Interviewer: The target is a MaoC family dehydratase from Blastomonas: MAGKFFDEWNIGDRIEHEIRRTVTETDNLLFTTMTHNPQPLHLDVEAAKAGEFGQILVNGTFTFSLMIGLSVGDTTLGTLVANLGYDKLVMPKPVFIGDTMRATSEVTELKESKSRPNAGIVTFTHDLINQRNEVVCRCLRSALLKKREA

The starting design is a 94-residue minibinder: HSLVDFARLREIAERAGKPDASDAALAELNDYLLGLAERAKAAGDAARDTPVRLAVTNLAENFLRQVKRAGSLSKEQLRSWGRILLRVMDVLGR

Backbone model:
Amino acid sequence: MAGKFFDEWNIGDRIEHEIRRTVTETDNLLFTTMTHNPQPLHLDVEAAKAGEFGQILVNGTFTFSLMIGLSVGDTTLGTLVANLGYDKLVMPKPVFIGDTMRATSEVTELKESKSRPNAGIVTFTHDLINQRNEVVCRCLRSALLKKREA
Amino acid sequence: HSLVDFARLREIAERAGKPDASDAALAELNDYLLGLAERAKAAGDAARDTPVRLAVTNLAENFLRQVKRAGSLSKEQLRSWGRILLRVMDVLGR
């Protein structure tokens, strides 16, 4: 499946992305160390046992990256000029190793680009949802998309 | 590989990560990680060319930074570093 061009989106368009992903210990350890985060909360099982959650807390920036990645194939694959920004990133609930994630996207804003007549800006609200149907991550993504035709 | 002897580091990390780790075991981990951080600078791209090398190198750099800032780490901090390194090598080094 490919993404859609700017002129093919409408405000309120909603997609439930089909790929589901279980978070693994490898995901969390690799992402956290790769990005230079030494936090024992994410890395030290014994320290995490004594902590607020009683177990390793998955790095929220990994779950953010996963949420965006799960959305790309149905939204912006092949039509993206650039991501312009992410806003209002929140993690309403913790994520643990073994949680199974799915994502949804909804178009909340469309904006023409005066400086780029062959492109437009689509704002998506993205949600990452666990196996208990709880939102564990949410953001707004502003994407500059190509128009299908000049 | 000469940058990191994973068998050796794993043994050091295992001993340091125990609740009853001796002062000698903790000192050995401390010295190894400081040496590793220094060797990683000389190794360039090779220091991060596999997932486990990347993780261990980044951890050693953070360890060096903590030691420089604090002068030394507590016994509990050293035990935590031992547990983290052991787990990283066990999971990413397969």

How does it sit?

Designer: Binder helix 4 lies against target Thr33, Met34, His36 and Pro38. Helix 5 covers target Thr26, Leu29, Leu30 and Leu43, and forms salt bridges with Glu25 and Asp44. All structures and binding outcomes here are computed estimates, and none has been measured.

Interviewer: The first candidate is p.Asn30Ser, in binder helix 2, where Asn30 has no stable target contact.

Designer: It is predicted to be neutral. Serine makes no lasting contact either.

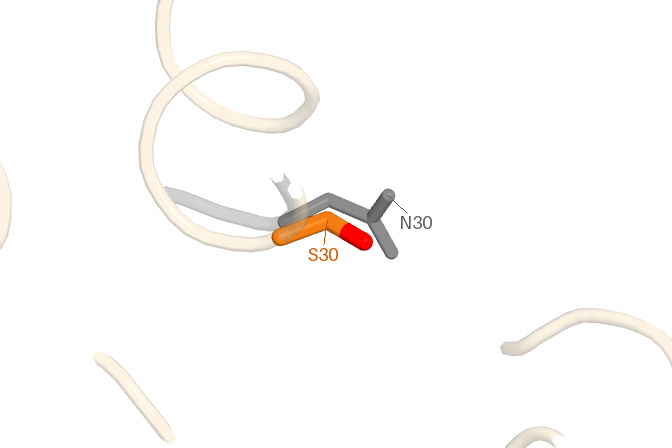
The p.Asn30Ser site, with no target residue near enough to draw; close-ups show old side chains gray, new ones orange and target residues blue. These views use one predicted model apiece and draw its polar contacts as dashes; some don't hold up in repeat predictions, and the text doesn't count them.

Interviewer: What about p.Asp49Ser+p.Asn62Ser? Asp49 is off the interface, while Asn62 hydrogen-bonds to target His36 and touches Pro38.

Designer: The ranking hardly moves, so the parent stays. Ser62 keeps only the Pro38 contact, suggesting those hydrogen bonds add little.

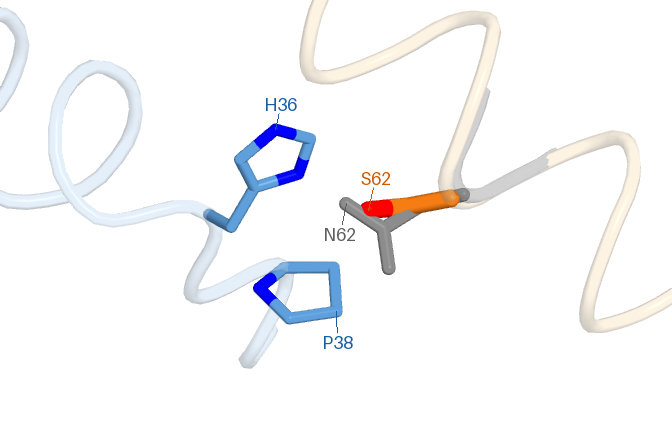
The p.Asn62Ser swap with target His36 and Pro38.

Interviewer: And p.Glu61Ser+p.Ile84Tyr? Glu61 rests against target His36, and Ile84 against Leu43 and Asp44.

Designer: That ranks far lower, with no reliable docking. Tyrosine may be too bulky, but either swap could be responsible.

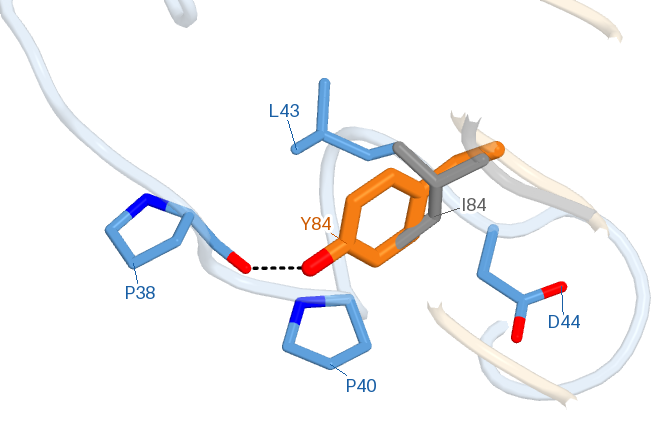
The p.Ile84Tyr swap with target Pro38, Pro40, Leu43 and Asp44.

Interviewer: In p.Ala55Arg, the old alanine sits against target Thr33.

Designer: The swap is predicted to be very harmful, and the binder's placement becomes uncertain. Arginine probably cannot fit where the helix runs so close.

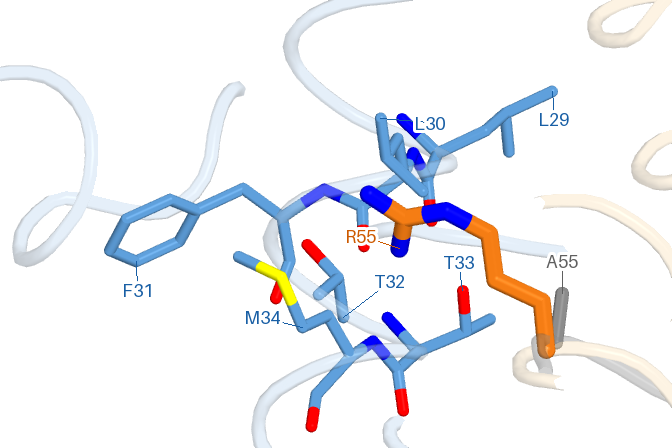
The p.Ala55Arg variant overlaid on the parent's pose, near target Leu30, Thr33 and Met34.

Interviewer: Take p.Val88Phe+p.Leu92Ala. Val88 grazes target Leu29 and Thr33, and Leu92 contacts Thr26 and Leu30.

Designer: Together they are predicted to diminish binding sharply, leaving no convincing arrangement. Phenylalanine may crowd the interface, or alanine may leave a hydrophobic gap.

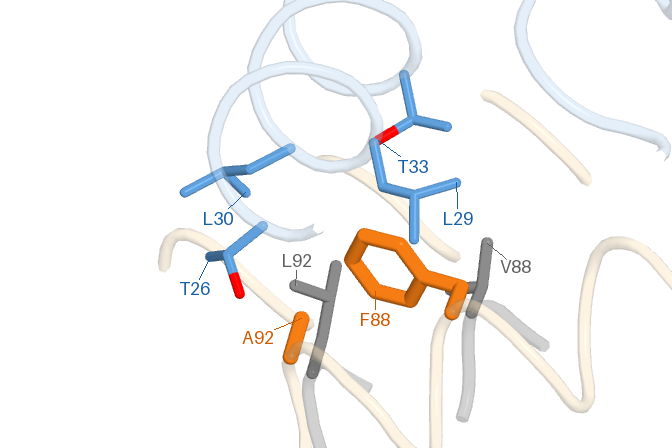
The p.Val88Phe+p.Leu92Ala swaps with target Thr26, Leu29, Leu30 and Thr33.

Interviewer: How about p.Ser80Asp+p.Ile84Leu? Ser80 hydrogen-bonds to target Asp44, which Ile84 touches along with Leu43.

Designer: This candidate ranks much lower. Asp80 puts negative charge beside target Asp44, Leu84 touches only Leu43, and binder Arg83 loses its salt bridge. Repulsion plausibly outweighs new contacts elsewhere, though both swaps may contribute.

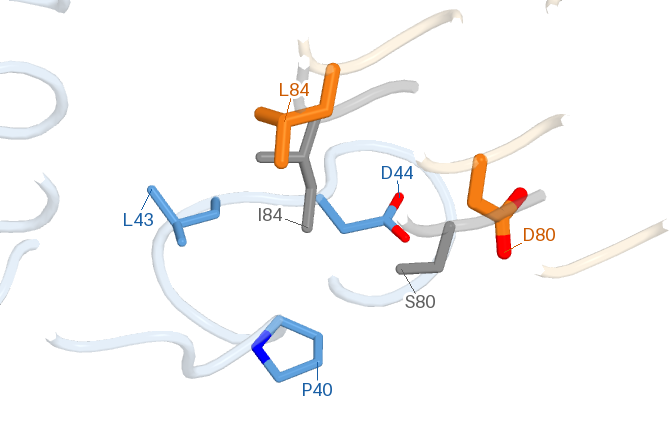
The p.Ser80Asp+p.Ile84Leu swaps with target Pro40, Leu43 and Asp44.

Interviewer: Next is p.Arg65Gln+p.Val88Asn. Arg65 has no persistent contact, and Val88 only brushes the target.

Designer: The pair is predicted to be harmless, but offers no gain and is not kept. Asn88 meets target Leu29, so a modest polar side chain apparently fits.

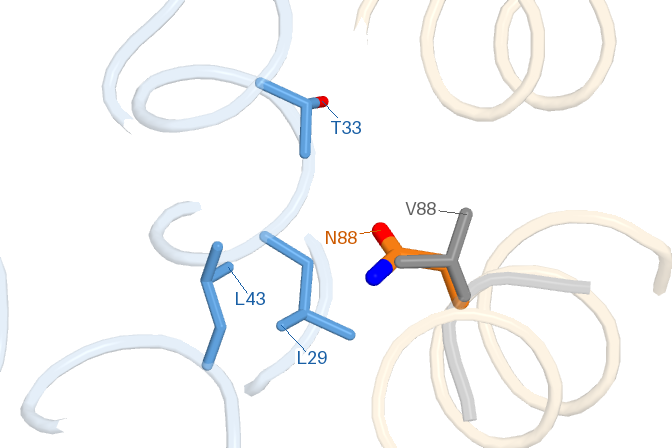
The p.Val88Asn swap with target Leu29, Thr33 and Leu43.

Interviewer: What of p.Arg83Gly? Arg83 pairs with target Asp44 and leans on Glu46.

Designer: It is predicted to be deleterious. Glycine loses both contacts, removing positive charge from an acidic patch, and may also loosen the helix.

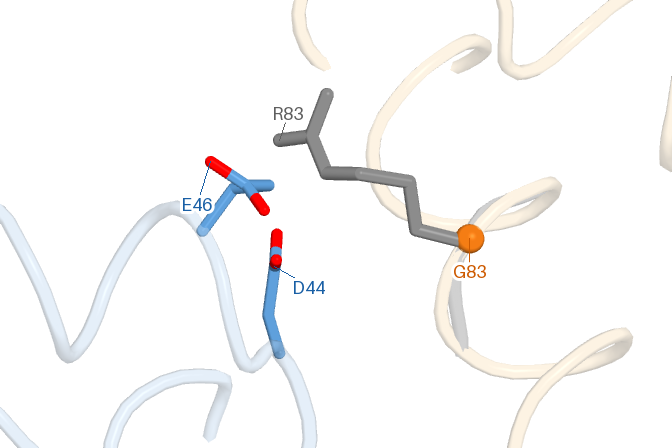
The p.Arg83Gly swap with target Asp44 and Glu46.

Interviewer: And p.Ile84Leu alone, at the contact with target Leu43 and Asp44?

Designer: It ranks lower. Leucine touches the same residues, and binder Arg87 gains target Val45, so the contacts don't explain the drop. Isoleucine's shape may fit better.

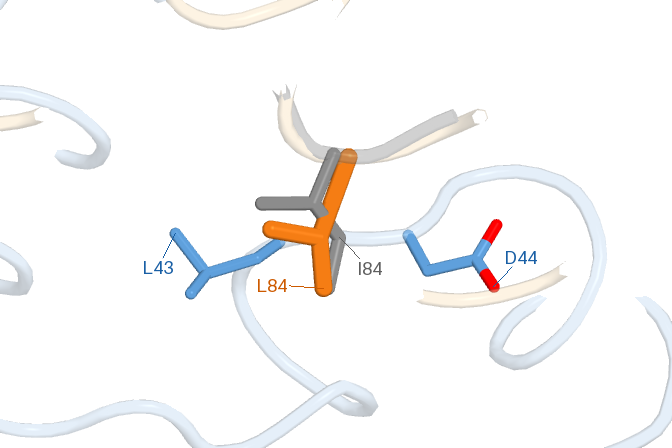
The p.Ile84Leu swap with target Leu43 and Asp44.

Interviewer: Consider p.Asn58Lys+p.Glu61Asn. Both old residues touch target His36. Asn58 also hydrogen-bonds to it and to the backbone of Thr33 and Met34.

Designer: This is predicted to be strongly deleterious. Both replacements still reach His36, but Lys58, though touching Thr33, loses the backbone bonds. That loss may matter, as may removing Glu61's charge.

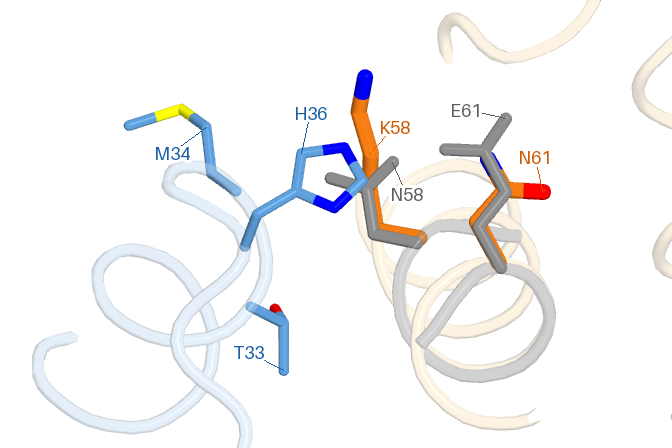
The p.Asn58Lys+p.Glu61Asn swaps with target Thr33, Met34 and His36.

Interviewer: Then p.Leu54Ile+p.Glu61Pro, where Leu54 lies against target Met34 and Glu61 against His36?

Designer: It ranks far below the parent, without a dependable binding position. Proline likely disrupts helix 4, although the isoleucine's share is unknown.

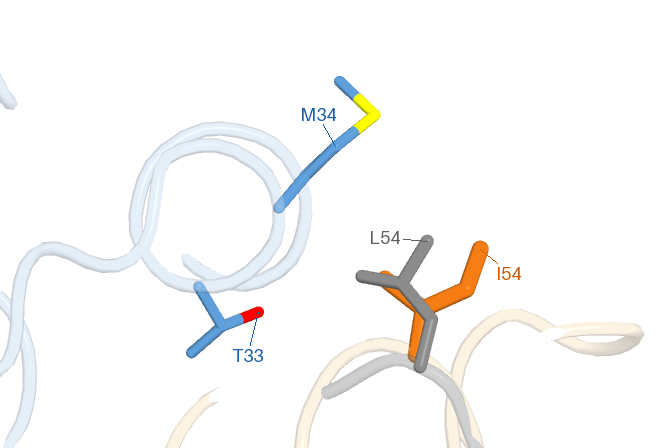
The p.Leu54Ile swap with target Thr33 and Met34.

Interviewer: What about p.Trp81Leu+p.Arg83Lys? Trp81 skims target Pro38, and Arg83 engages Asp44 and Glu46.

Designer: These are predicted to diminish binding. Lys83 keeps the salt bridge and packing, while Leu81 has no regular contact. Losing either the aromatic ring or arginine's broader charged tip could be the cost.

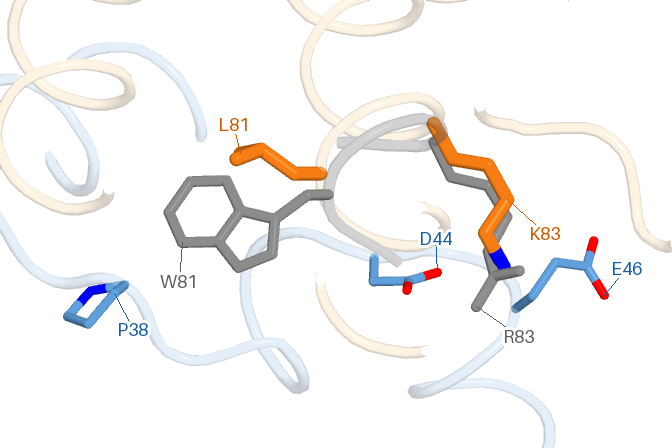
The p.Trp81Leu+p.Arg83Lys swaps with target Pro38, Asp44 and Glu46.

Interviewer: And p.Gln77Glu+p.Trp81Tyr? Gln77 has no stable contact, and Trp81 just reaches target Pro38.

Designer: The pair is predicted to be beneficial and becomes the parent. Neither new residue holds a target contact, but binder Asn62 now nestles against target His36. The effect may be indirect, and neither swap can be credited alone.

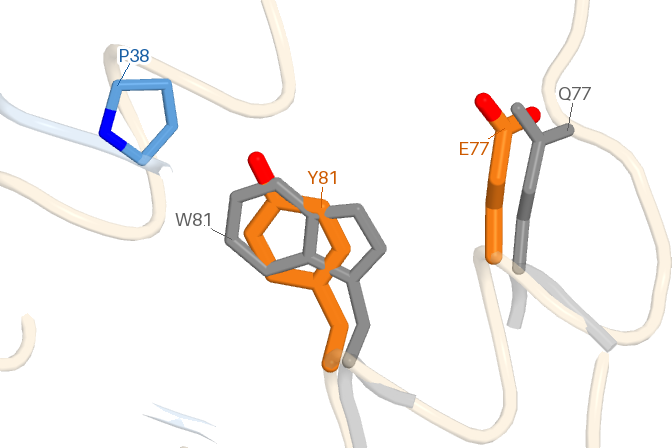
The p.Gln77Glu+p.Trp81Tyr swaps with target Pro38.

Interviewer: How does p.Ala55His fare, replacing the alanine against target Thr33?

Designer: It ranks much lower. Histidine hydrogen-bonds to target Thr33 and the Leu30 backbone, and touches Met34. However, binder Val91 and Leu92 both lose target Thr26. The extra bulk seems to shift the binder out of position.

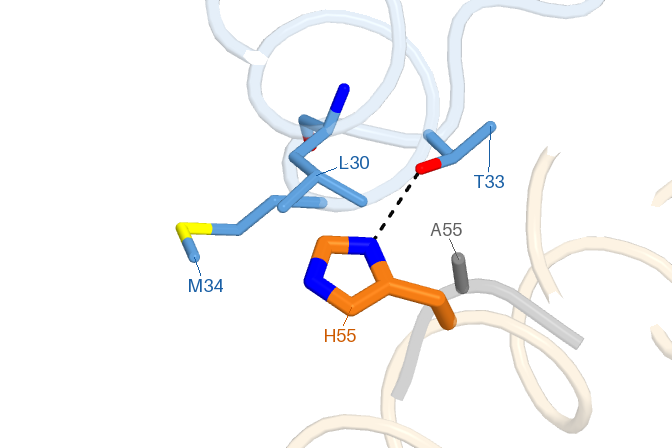
The p.Ala55His swap with target Leu30, Thr33 and Met34.

Interviewer: And p.Glu61Gln, where the glutamate rests on target His36?

Designer: That is predicted to be harmful. Glutamine still touches His36, but binder Asn62 no longer lies against it. With size nearly unchanged, the lost negative charge is the likely cause.

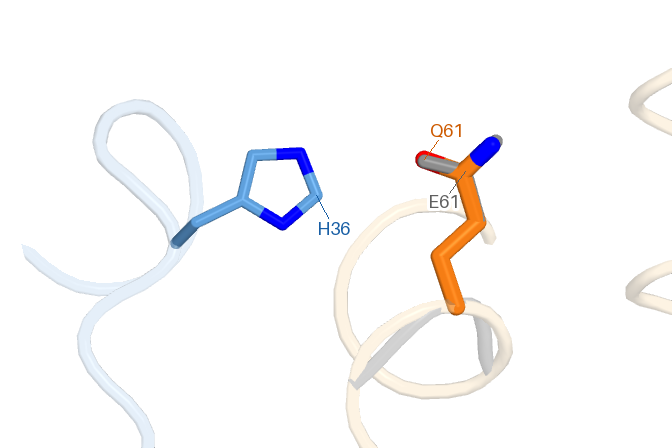
The p.Glu61Gln swap with target His36.

Interviewer: Now p.Asn62Asp. Asn62 touches target His36 and Pro38, and hydrogen-bonds to His36's side chain and backbone.

Designer: It is predicted to boost binding, and this candidate becomes the parent. Aspartate gives up the backbone bond but keeps the rest. A carboxylate may be a better partner for histidine, especially if the ring is partly protonated.

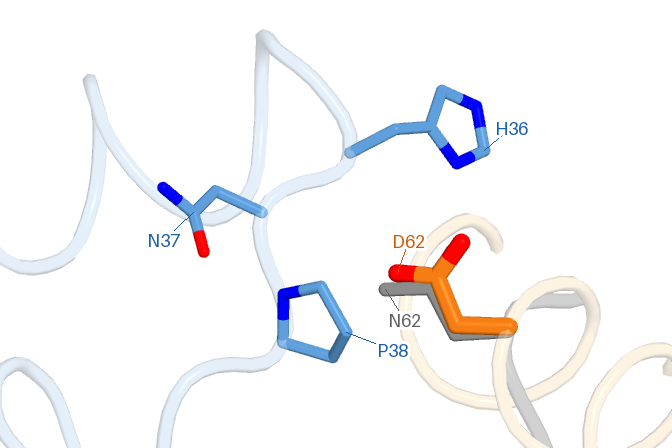
The p.Asn62Asp swap with target His36, Asn37 and Pro38.

Interviewer: What about p.Ala55Gln+p.Leu59Ser? Both old residues press against target Thr33.

Designer: The candidate ranks far lower and has no trustworthy placement. Crowding at binder position 55 fits the earlier swaps, though serine may also remove useful packing.

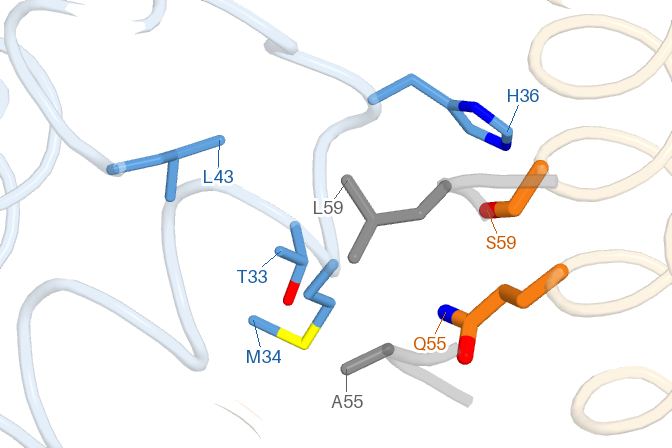
The p.Ala55Gln+p.Leu59Ser variant overlaid on the parent's pose, near target Thr33, Met34, His36 and Leu43.

Interviewer: And p.Leu59Tyr, changing the leucine beside target Thr33?

Designer: It is predicted to be deleterious. Tyrosine contacts target Pro38 instead, probably because the ring doesn't fit leucine's space.

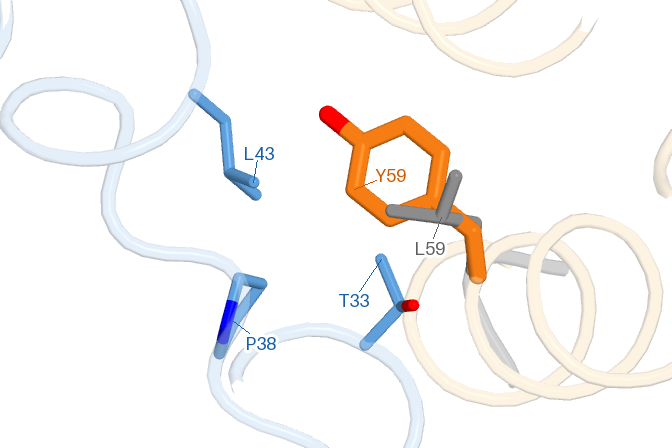
The p.Leu59Tyr swap with target Thr33, Pro38 and Leu43.

Interviewer: Which design comes out best?

Designer: The one carrying p.Asn62Asp+p.Gln77Glu+p.Trp81Tyr, which ranks far higher than the start and has a confidently predicted interface: HSLVDFARLREIAERAGKPDASDAALAELNDYLLGLAERAKAAGDAARDTPVRLAVTNLAEDFLRQVKRAGSLSKEELRSYGRILLRVMDVLGR

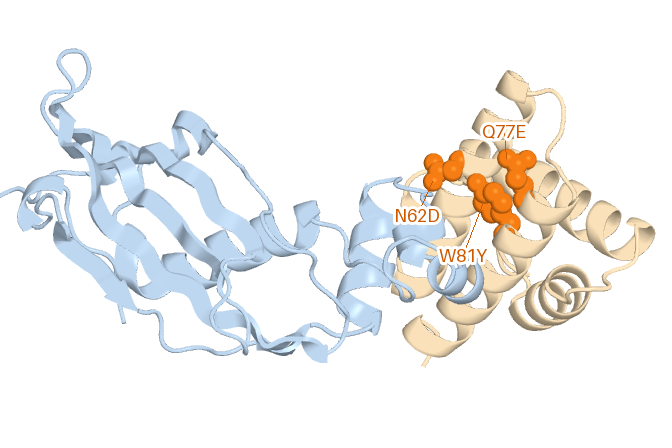
The final complex, with the target pale blue, the binder pale orange and side chains differing from the start as orange spheres.

Interviewer: So what does this target want from a binder?

Designer: On helix 4, the predictions favor acidic Glu61 and Asp62 around target His36, and small Ala55 with Leu59 against target Thr33. On helix 5, they favor Arg83 facing target Asp44 and Glu46, and Ile84 against Leu43.

The best design also retains Asn58's bonds to the target backbone, Ser80's bond to target Asp44, Arg87's salt bridge to target Glu25, and hydrophobic packing by Leu54, Val91 and Leu92, though no candidate isolates these. Glu77 and Tyr81 are favored as a pair.

The predictions argue against bulk at binder position 55, tyrosine at 59, leucine at 84 and losing the charge at 61 or 83. Less certainly, they disfavor an acid at 80 and proline within helix 4. Extra contacts seem a poor trade when they disturb the existing fit.